The target is the L,D-TPase catalytic domain-containing protein from Actinomycetota.

Target sequence: MLALQQQLGATGYWCGEPDGGFGHLTQQAVWAVQKAHGLVRDGIAGPATQAAIETGYRPAPVAGGDHVEVHLGPQLLLVVRGGATTMVLNTSTGNEEPYEFRGEEYTAQTPTGDYVVGFMDSVGTAGDGWREGELGELYRPMFYDGNYAVHGSGSIPPWPASHGCARISTAAMDMFWSEGLLGMGGRVVVV

Starting nanobody, numbered sequentially from its first residue: QVQLQESGGGLVQAGGSLRLSCAASGSISSDAIITWYRQAPGKQREWVATMFSDGTINYASSVEGRFTLSRDNAKNTVYLQMNSLKPEDTAVYYCNLGQFMRSYWGQGTQVTVSS

Every structure, ranking and binding effect described here was computed, and none was measured in a laboratory.

## Step 1: N58L and R102L

This double mutation changed Asn58 in CDR2 and Arg102 in CDR3 to leucine, and it ranked worse than the starting design, which stayed the incumbent. Asn58 had no steady contact with the target. Arg102 did: its side chain hydrogen-bonded to the backbone of target Glu105 and lay against target Tyr106. The model could not place either leucine with confidence. Leucine cannot form a side-chain hydrogen bond, so losing the one from Arg102 may have contributed, though the pair was not separated.

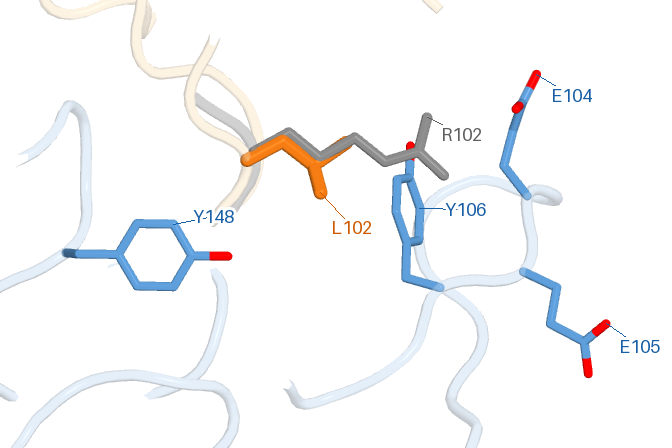
Close-up of R102L, with the old side chain in gray, the new one in orange and target residues Glu104, Glu105, Tyr106 and Tyr148 in blue. Only one of the repeated predictions is pictured each time, with dashes for its possible hydrogen bonds; the discussion ignores those that don't recur across predictions.

## Step 2: G98P

Replacing Gly98 of CDR3 with proline ranked worse, and the incumbent was kept. Gly98 made only marginal contact with Gly146 and Asn147 in a target loop, so little direct contact was at stake. The proline had no reliable modelled position. Its rigid, bulkier ring may have been hard to fit into a loop that had glycine at this point.

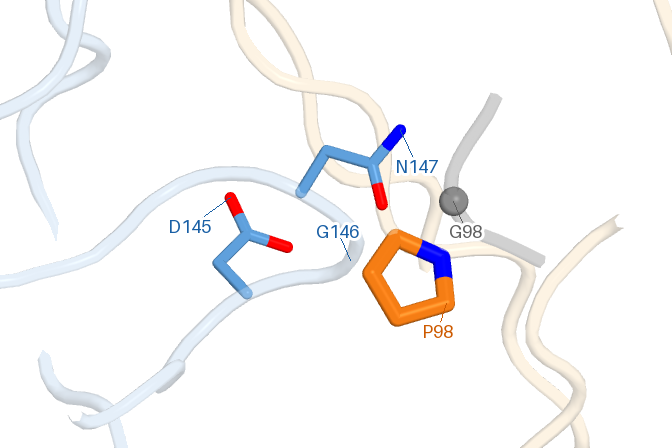
Close-up of G98P, laid onto the earlier design's pose, near target residues Asp145, Gly146 and Asn147.

## Step 3: I33M

In CDR1, isoleucine 33 became methionine. The mutation ranked better and was carried forward as the new incumbent. Ile33 had rested against target Phe119, on a strand; Met33 kept that contact and added target Phe143. Methionine is long and nonpolar, which probably suits a surface lined by two aromatic rings. CDR3 shifted too: the backbone of Phe100 gained a hydrogen bond to target Asn147, and Met101 moved from target Leu135 to Asn147.

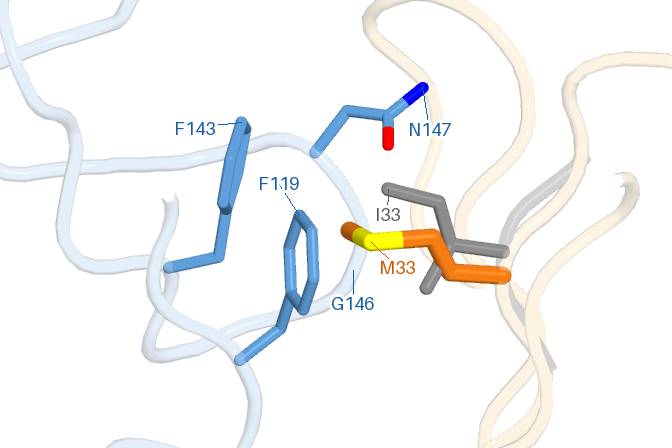
Close-up of I33M, with target residues Phe119, Phe143, Gly146 and Asn147.

## Step 4: Q99E and M101F

This pair, both in CDR3, ranked about level with the incumbent, so it was not adopted. Residue 99 grazed target Asn147 both as glutamine and as glutamate. At position 101, methionine had contacted target Asn147, Tyr148 and Gly164; phenylalanine contacted Leu135, Tyr148 and Cys165 instead, and the backbone hydrogen bond to Tyr148 survived. Elsewhere, Met33 lost Phe143 and Ser103 lost its packing against Asp145. One nonpolar side chain replaced another at 101, which may be why the modelled interface changed so little overall.

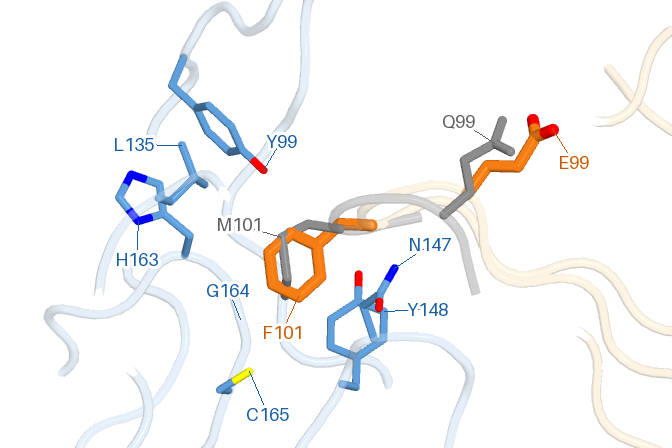
Close-up of M101F and Q99E, with target residues Tyr99, Leu135, Asn147, Tyr148, His163, Gly164 and Cys165.

## Step 5: M101E

Glutamate at position 101 ranked far worse, and the incumbent stood. The methionine it replaced had lain against target Asn147, Tyr148 and Gly164, with its backbone hydrogen-bonded to Tyr148. The glutamate could not be positioned with confidence. A likely reason is that a negative charge was poorly accommodated where an uncharged side chain had been.

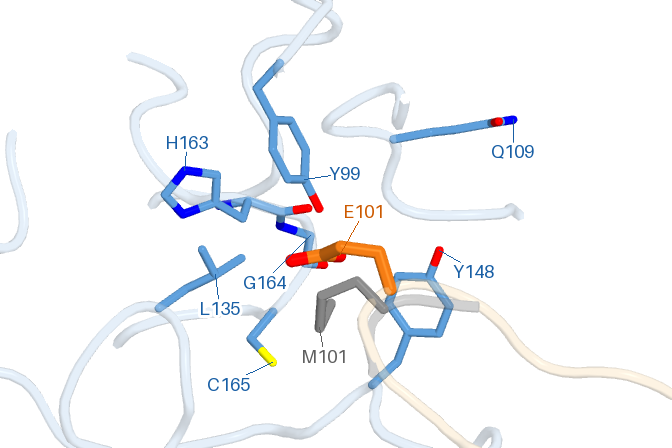
Close-up of M101E, laid onto the earlier design's pose, near target residues Tyr99, Gln109, Leu135, Tyr148, His163, Gly164 and Cys165.

## Step 6: F100R and S103F

These two CDR3 mutations together were predicted to be very harmful, and the incumbent remained. Phe100 had touched target Tyr99, Phe101, Tyr106, Glu134 and Leu135, and its backbone had hydrogen-bonded to Asn147. Ser103 had hydrogen-bonded to target Asp145 and packed against Asp145 and Tyr148. Neither replacement settled into a trustworthy pose. Phenylalanine cannot make the side-chain hydrogen bond that serine made, which may account for part of the loss, but the pair does not show how the harm was divided.

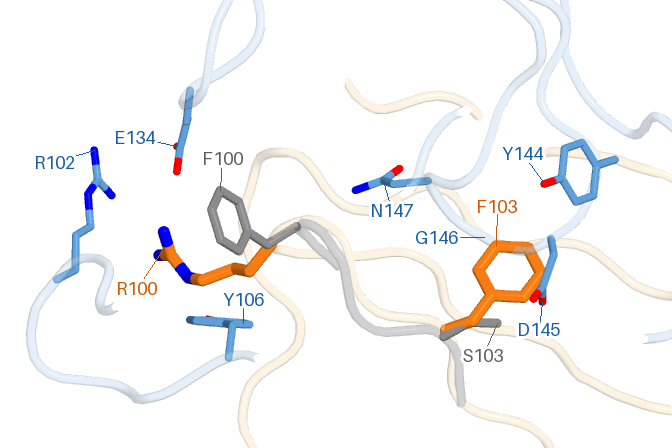
Close-up of F100R and S103F, laid onto the earlier design's pose, near target residues Arg102, Tyr106, Glu134, Tyr144, Asp145, Gly146 and Asn147.

## Step 7: R102N and S103K

With asparagine at 102 and lysine at 103, the design ranked far worse and was dropped. In the incumbent, binder Arg102 formed a salt bridge with target Glu104, hydrogen-bonded to the backbone of Glu105 and packed on Tyr106, while Ser103 made its contacts with Asp145 and Tyr148. None of these could be confirmed for the new residues. Asparagine carries no charge, so it could not have kept the salt bridge; how much that mattered beside the change at 103 is unknown.

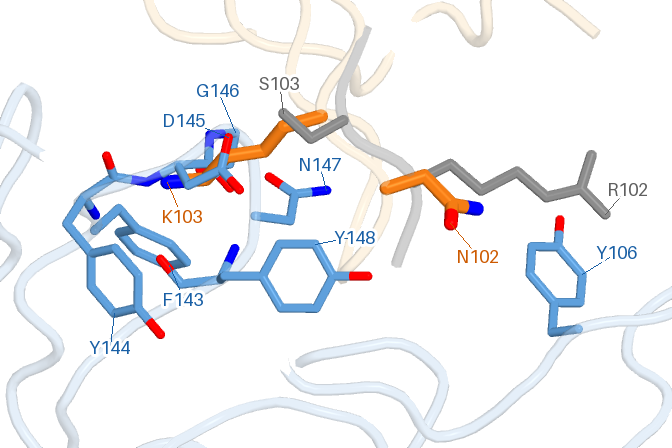
Close-up of S103K and R102N, laid onto the earlier design's pose, near target residues Tyr106, Phe143, Tyr144, Asp145, Gly146, Asn147 and Tyr148.

## Step 8: F100E

Glutamate at position 100 was predicted to be harmless: it ranked about the same as the incumbent, which was retained. The broad aromatic and nonpolar contacts of Phe100 disappeared, as did its backbone hydrogen bond to target Asn147, leaving a backbone hydrogen bond to Tyr106. Met101 exchanged Asn147 and Tyr148 for Glu134 and Leu135, and binder Arg102 lost its hydrogen bond to the backbone of Glu105. The new contacts of Met101 may have offset some of these losses, but the contacts alone do not fully explain so even a result.

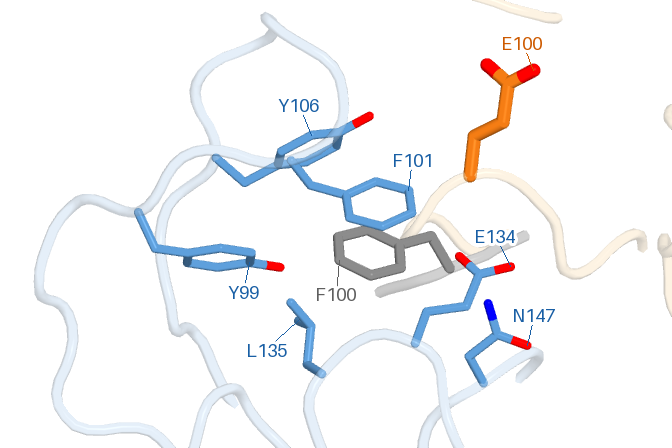
Close-up of F100E, with target residues Tyr99, Phe101, Tyr106, Glu134, Leu135 and Asn147.

## Step 9: F52V and F100Y

This pair joined a CDR2 mutation, F52V, to a CDR3 mutation, F100Y. It ranked far better and became the new incumbent. Val52 kept the contact with target Phe119 that Phe52 had made, using a smaller side chain. Tyr100 only brushed against target Arg102, Tyr106, Glu134 and Asn147, fewer and weaker contacts than Phe100 had made, while Met101 moved from Asn147 to Leu135. The listed contacts do not explain so large a gain, and the two mutations were never tested apart.

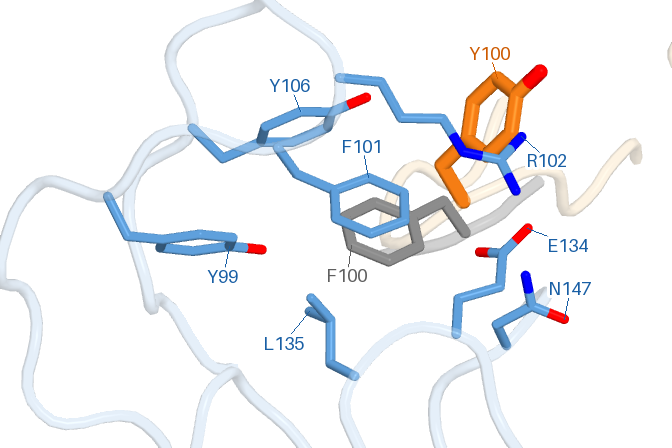
Close-up of F100Y, with target residues Tyr99, Phe101, Arg102, Tyr106, Glu134, Leu135 and Asn147.

## Step 10: S103M

Changed on its own, Ser103 to methionine made the modelled interface deteriorate badly, and the incumbent was kept. The serine had hydrogen-bonded to target Asp145 and packed against Asp145 and Tyr148; the methionine had no dependable placement. Methionine is larger and cannot replace the hydroxyl's hydrogen bond, a plausible cause of the predicted loss beside an acidic residue.

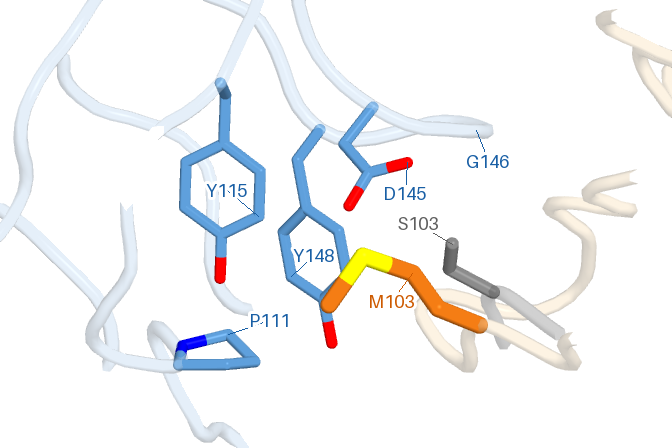
Close-up of S103M, with target residues Pro111, Tyr115, Asp145, Gly146 and Tyr148.

## Step 11: G98Y and Y100P

Tyrosine at 98 and proline at 100, both in CDR3, ranked far worse together, so the incumbent did not change. Both original residues had made only light contact, Gly98 with target Gly146 and Asn147, and Tyr100 with Arg102, Tyr106, Glu134 and Asn147. Neither new residue was placed reliably. With so little contact to lose, the harm may have come from fitting a bulky side chain and a rigid one into the loop, though their shares cannot be told apart.

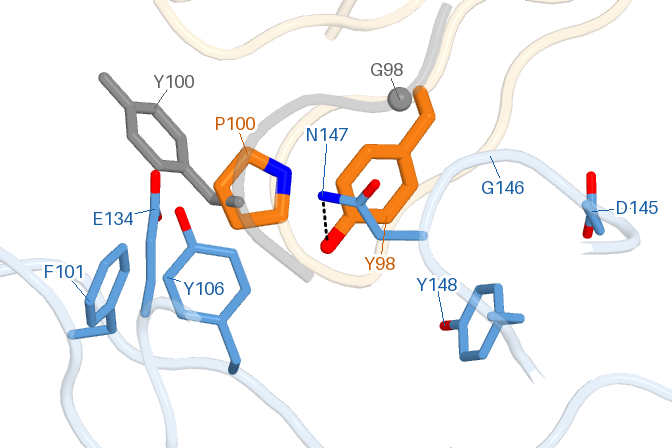
Close-up of Y100P and G98Y, with target residues Phe101, Tyr106, Glu134, Asp145, Gly146, Asn147 and Tyr148.

## Step 12: V52I and S103K

Isoleucine at 52 combined with lysine at 103 ranked worse, and the incumbent was retained. Ile52 still met target Phe119. Lys103 gained a salt bridge with target Asp145, a hydrogen bond to Tyr115 and packing against Pro111, Asp145 and Tyr148. Asn96 also gained a hydrogen bond to Asp145, and Tyr100 gained contacts with Tyr99 and Leu135, while Met101 lost Leu135. On contacts alone this looks like an improvement, so they do not explain the poorer ranking.

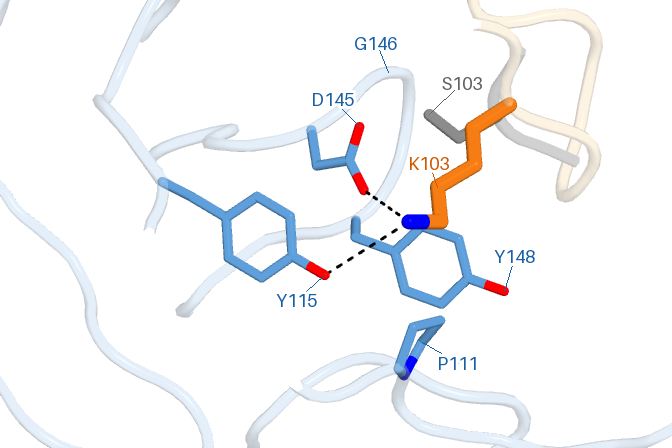
Close-up of S103K, with target residues Pro111, Tyr115, Asp145, Gly146 and Tyr148.

## Step 13: T50A and G98L

Alanine at 50 in CDR2 and leucine at 98 in CDR3 were together predicted to be severely harmful; the incumbent stayed. Thr50 had hydrogen-bonded through its side chain to the backbone of target Gly118, and Gly98 had lightly touched Gly146 and Asn147. The model gave no firm position for either replacement. Alanine has no polar group with which to keep the threonine's hydrogen bond, which may be one factor, with the bulk of Leu98 possibly another.

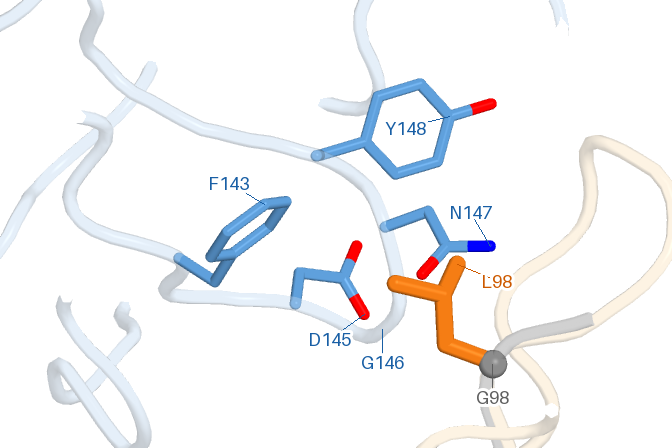
Close-up of G98L, laid onto the earlier design's pose, near target residues Phe143, Asp145, Gly146, Asn147 and Tyr148.

## Step 14: N96Y and G98E

This CDR3 pair ranked far worse and was not carried forward. The side chain of Asn96 had hydrogen-bonded to the backbone of target Gly146, close to where Gly98 grazed Gly146 and Asn147. Neither Tyr96 nor Glu98 had a convincing pose. Both new side chains are much larger than the originals, so crowding is a reasonable guess, but the two effects were not separated.

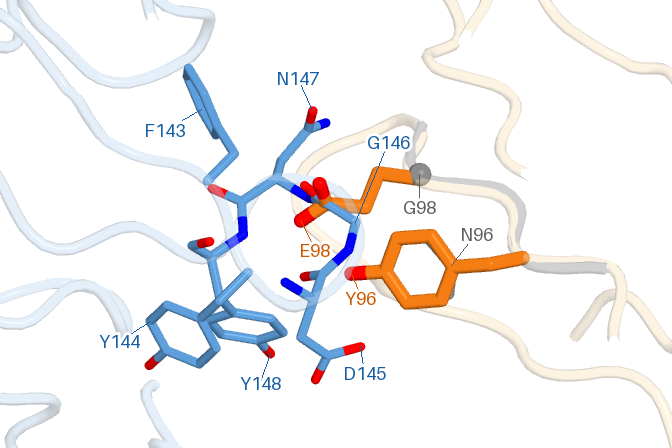
Close-up of G98E and N96Y, laid onto the earlier design's pose, near target residues Phe143, Tyr144, Asp145, Gly146, Asn147 and Tyr148.

## Step 15: Y100R and M101G

Arginine at 100 with glycine at 101 ranked better, and this pair became the new incumbent. Arg100 packed on target Phe101 and its backbone hydrogen-bonded to Glu134 and Asn147, although its charge sat near the like charge of target Arg102. Gly101 gave up the methionine's contact with Leu135 but gained a backbone hydrogen bond to Asn147. The backbones of Gln99 and binder Arg102 also bonded to Asn147, and Ser103 added a hydrogen bond to the backbone of Gly146. Binder Arg102 lost its bond to the backbone of Glu105. The added hydrogen bonds may outweigh the lost contacts; the credit belongs to the pair.

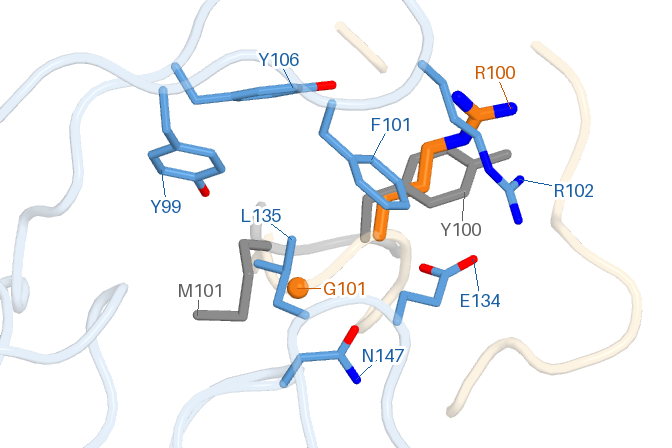
Close-up of Y100R and M101G, with target residues Tyr99, Phe101, Arg102, Tyr106, Glu134, Leu135 and Asn147.

## Step 16: N96Q

Glutamine in place of Asn96 ranked far worse, leaving the incumbent unchanged. The hydrogen bond from Asn96 to the backbone of target Gly146 was lost, and Gln96 only skimmed Asp145 and Gly146. Gln99 and Arg100 lost their backbone bonds to Asn147, and Arg100 came away from Phe101. New hydrogen bonds from Ser53 to target Arg131 and from the backbone of Gly101 to Glu134 did not compensate. Glutamine has the same amide group on a longer side chain, so size, rather than polarity, was probably the problem.

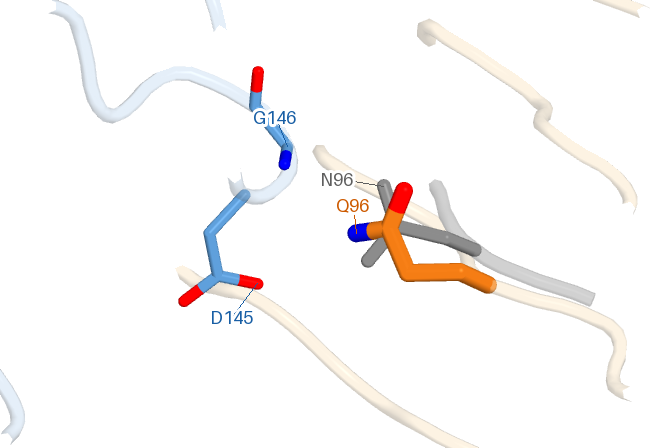
Close-up of N96Q, with target residues Asp145 and Gly146.

## The final design

The best design overall was the one from step 15, which carries I33M, F52V, F100R and M101G. It ranked far better than the starting nanobody, with a confidently modelled interface.

Final sequence: QVQLQESGGGLVQAGGSLRLSCAASGSISSDAMITWYRQAPGKQREWVATMVSDGTINYASSVEGRFTLSRDNAKNTVYLQMNSLKPEDTAVYYCNLGQRGRSYWGQGTQVTVSS

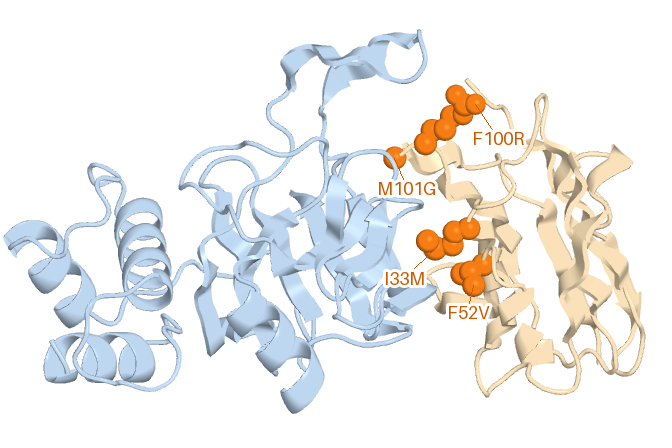
The whole final complex, with the target in pale blue, the binder in pale orange and the side chains that differ from the start shown as orange spheres.

## What this target wants from a binder

The predictions favor a compact, polar CDR3 beside target residues Asp145 to Asn147. Position 103 should stay serine: methionine alone was very harmful, and the pairs containing phenylalanine or lysine also lost, even when lysine gained a salt bridge. Position 96 should stay asparagine, since even glutamine failed. Glycine is the safest choice at 98, where proline alone ranked worse and every pair with a larger residue did badly. Arginine at 102 is worth keeping near target Glu104 and Tyr106, though its replacements were tested only in pairs.

Positions 100 and 101 are more adaptable. Position 100 tolerated glutamate, and arginine succeeded there alongside Gly101 but not alongside Phe103; proline is best avoided. Position 101 accepted methionine, phenylalanine or glycine in some settings, but not glutamate.

Facing target Phe119, the predictions favor nonpolar side chains: methionine at 33, which also reaches Phe143, and probably valine at 52, although its benefit was never isolated. Thr50 should be kept for its hydrogen bond to the backbone of Gly118, with the caution that alanine was tried only in a pair. Framework residues Tyr37 and Trp47 anchor the modelled contact at target Val116 and Gly118, and Trp105 hydrogen-bonds to Asp145; none of the three was varied. Asp31 sits near the like charge of target Glu134, a possible weak point that remains untested.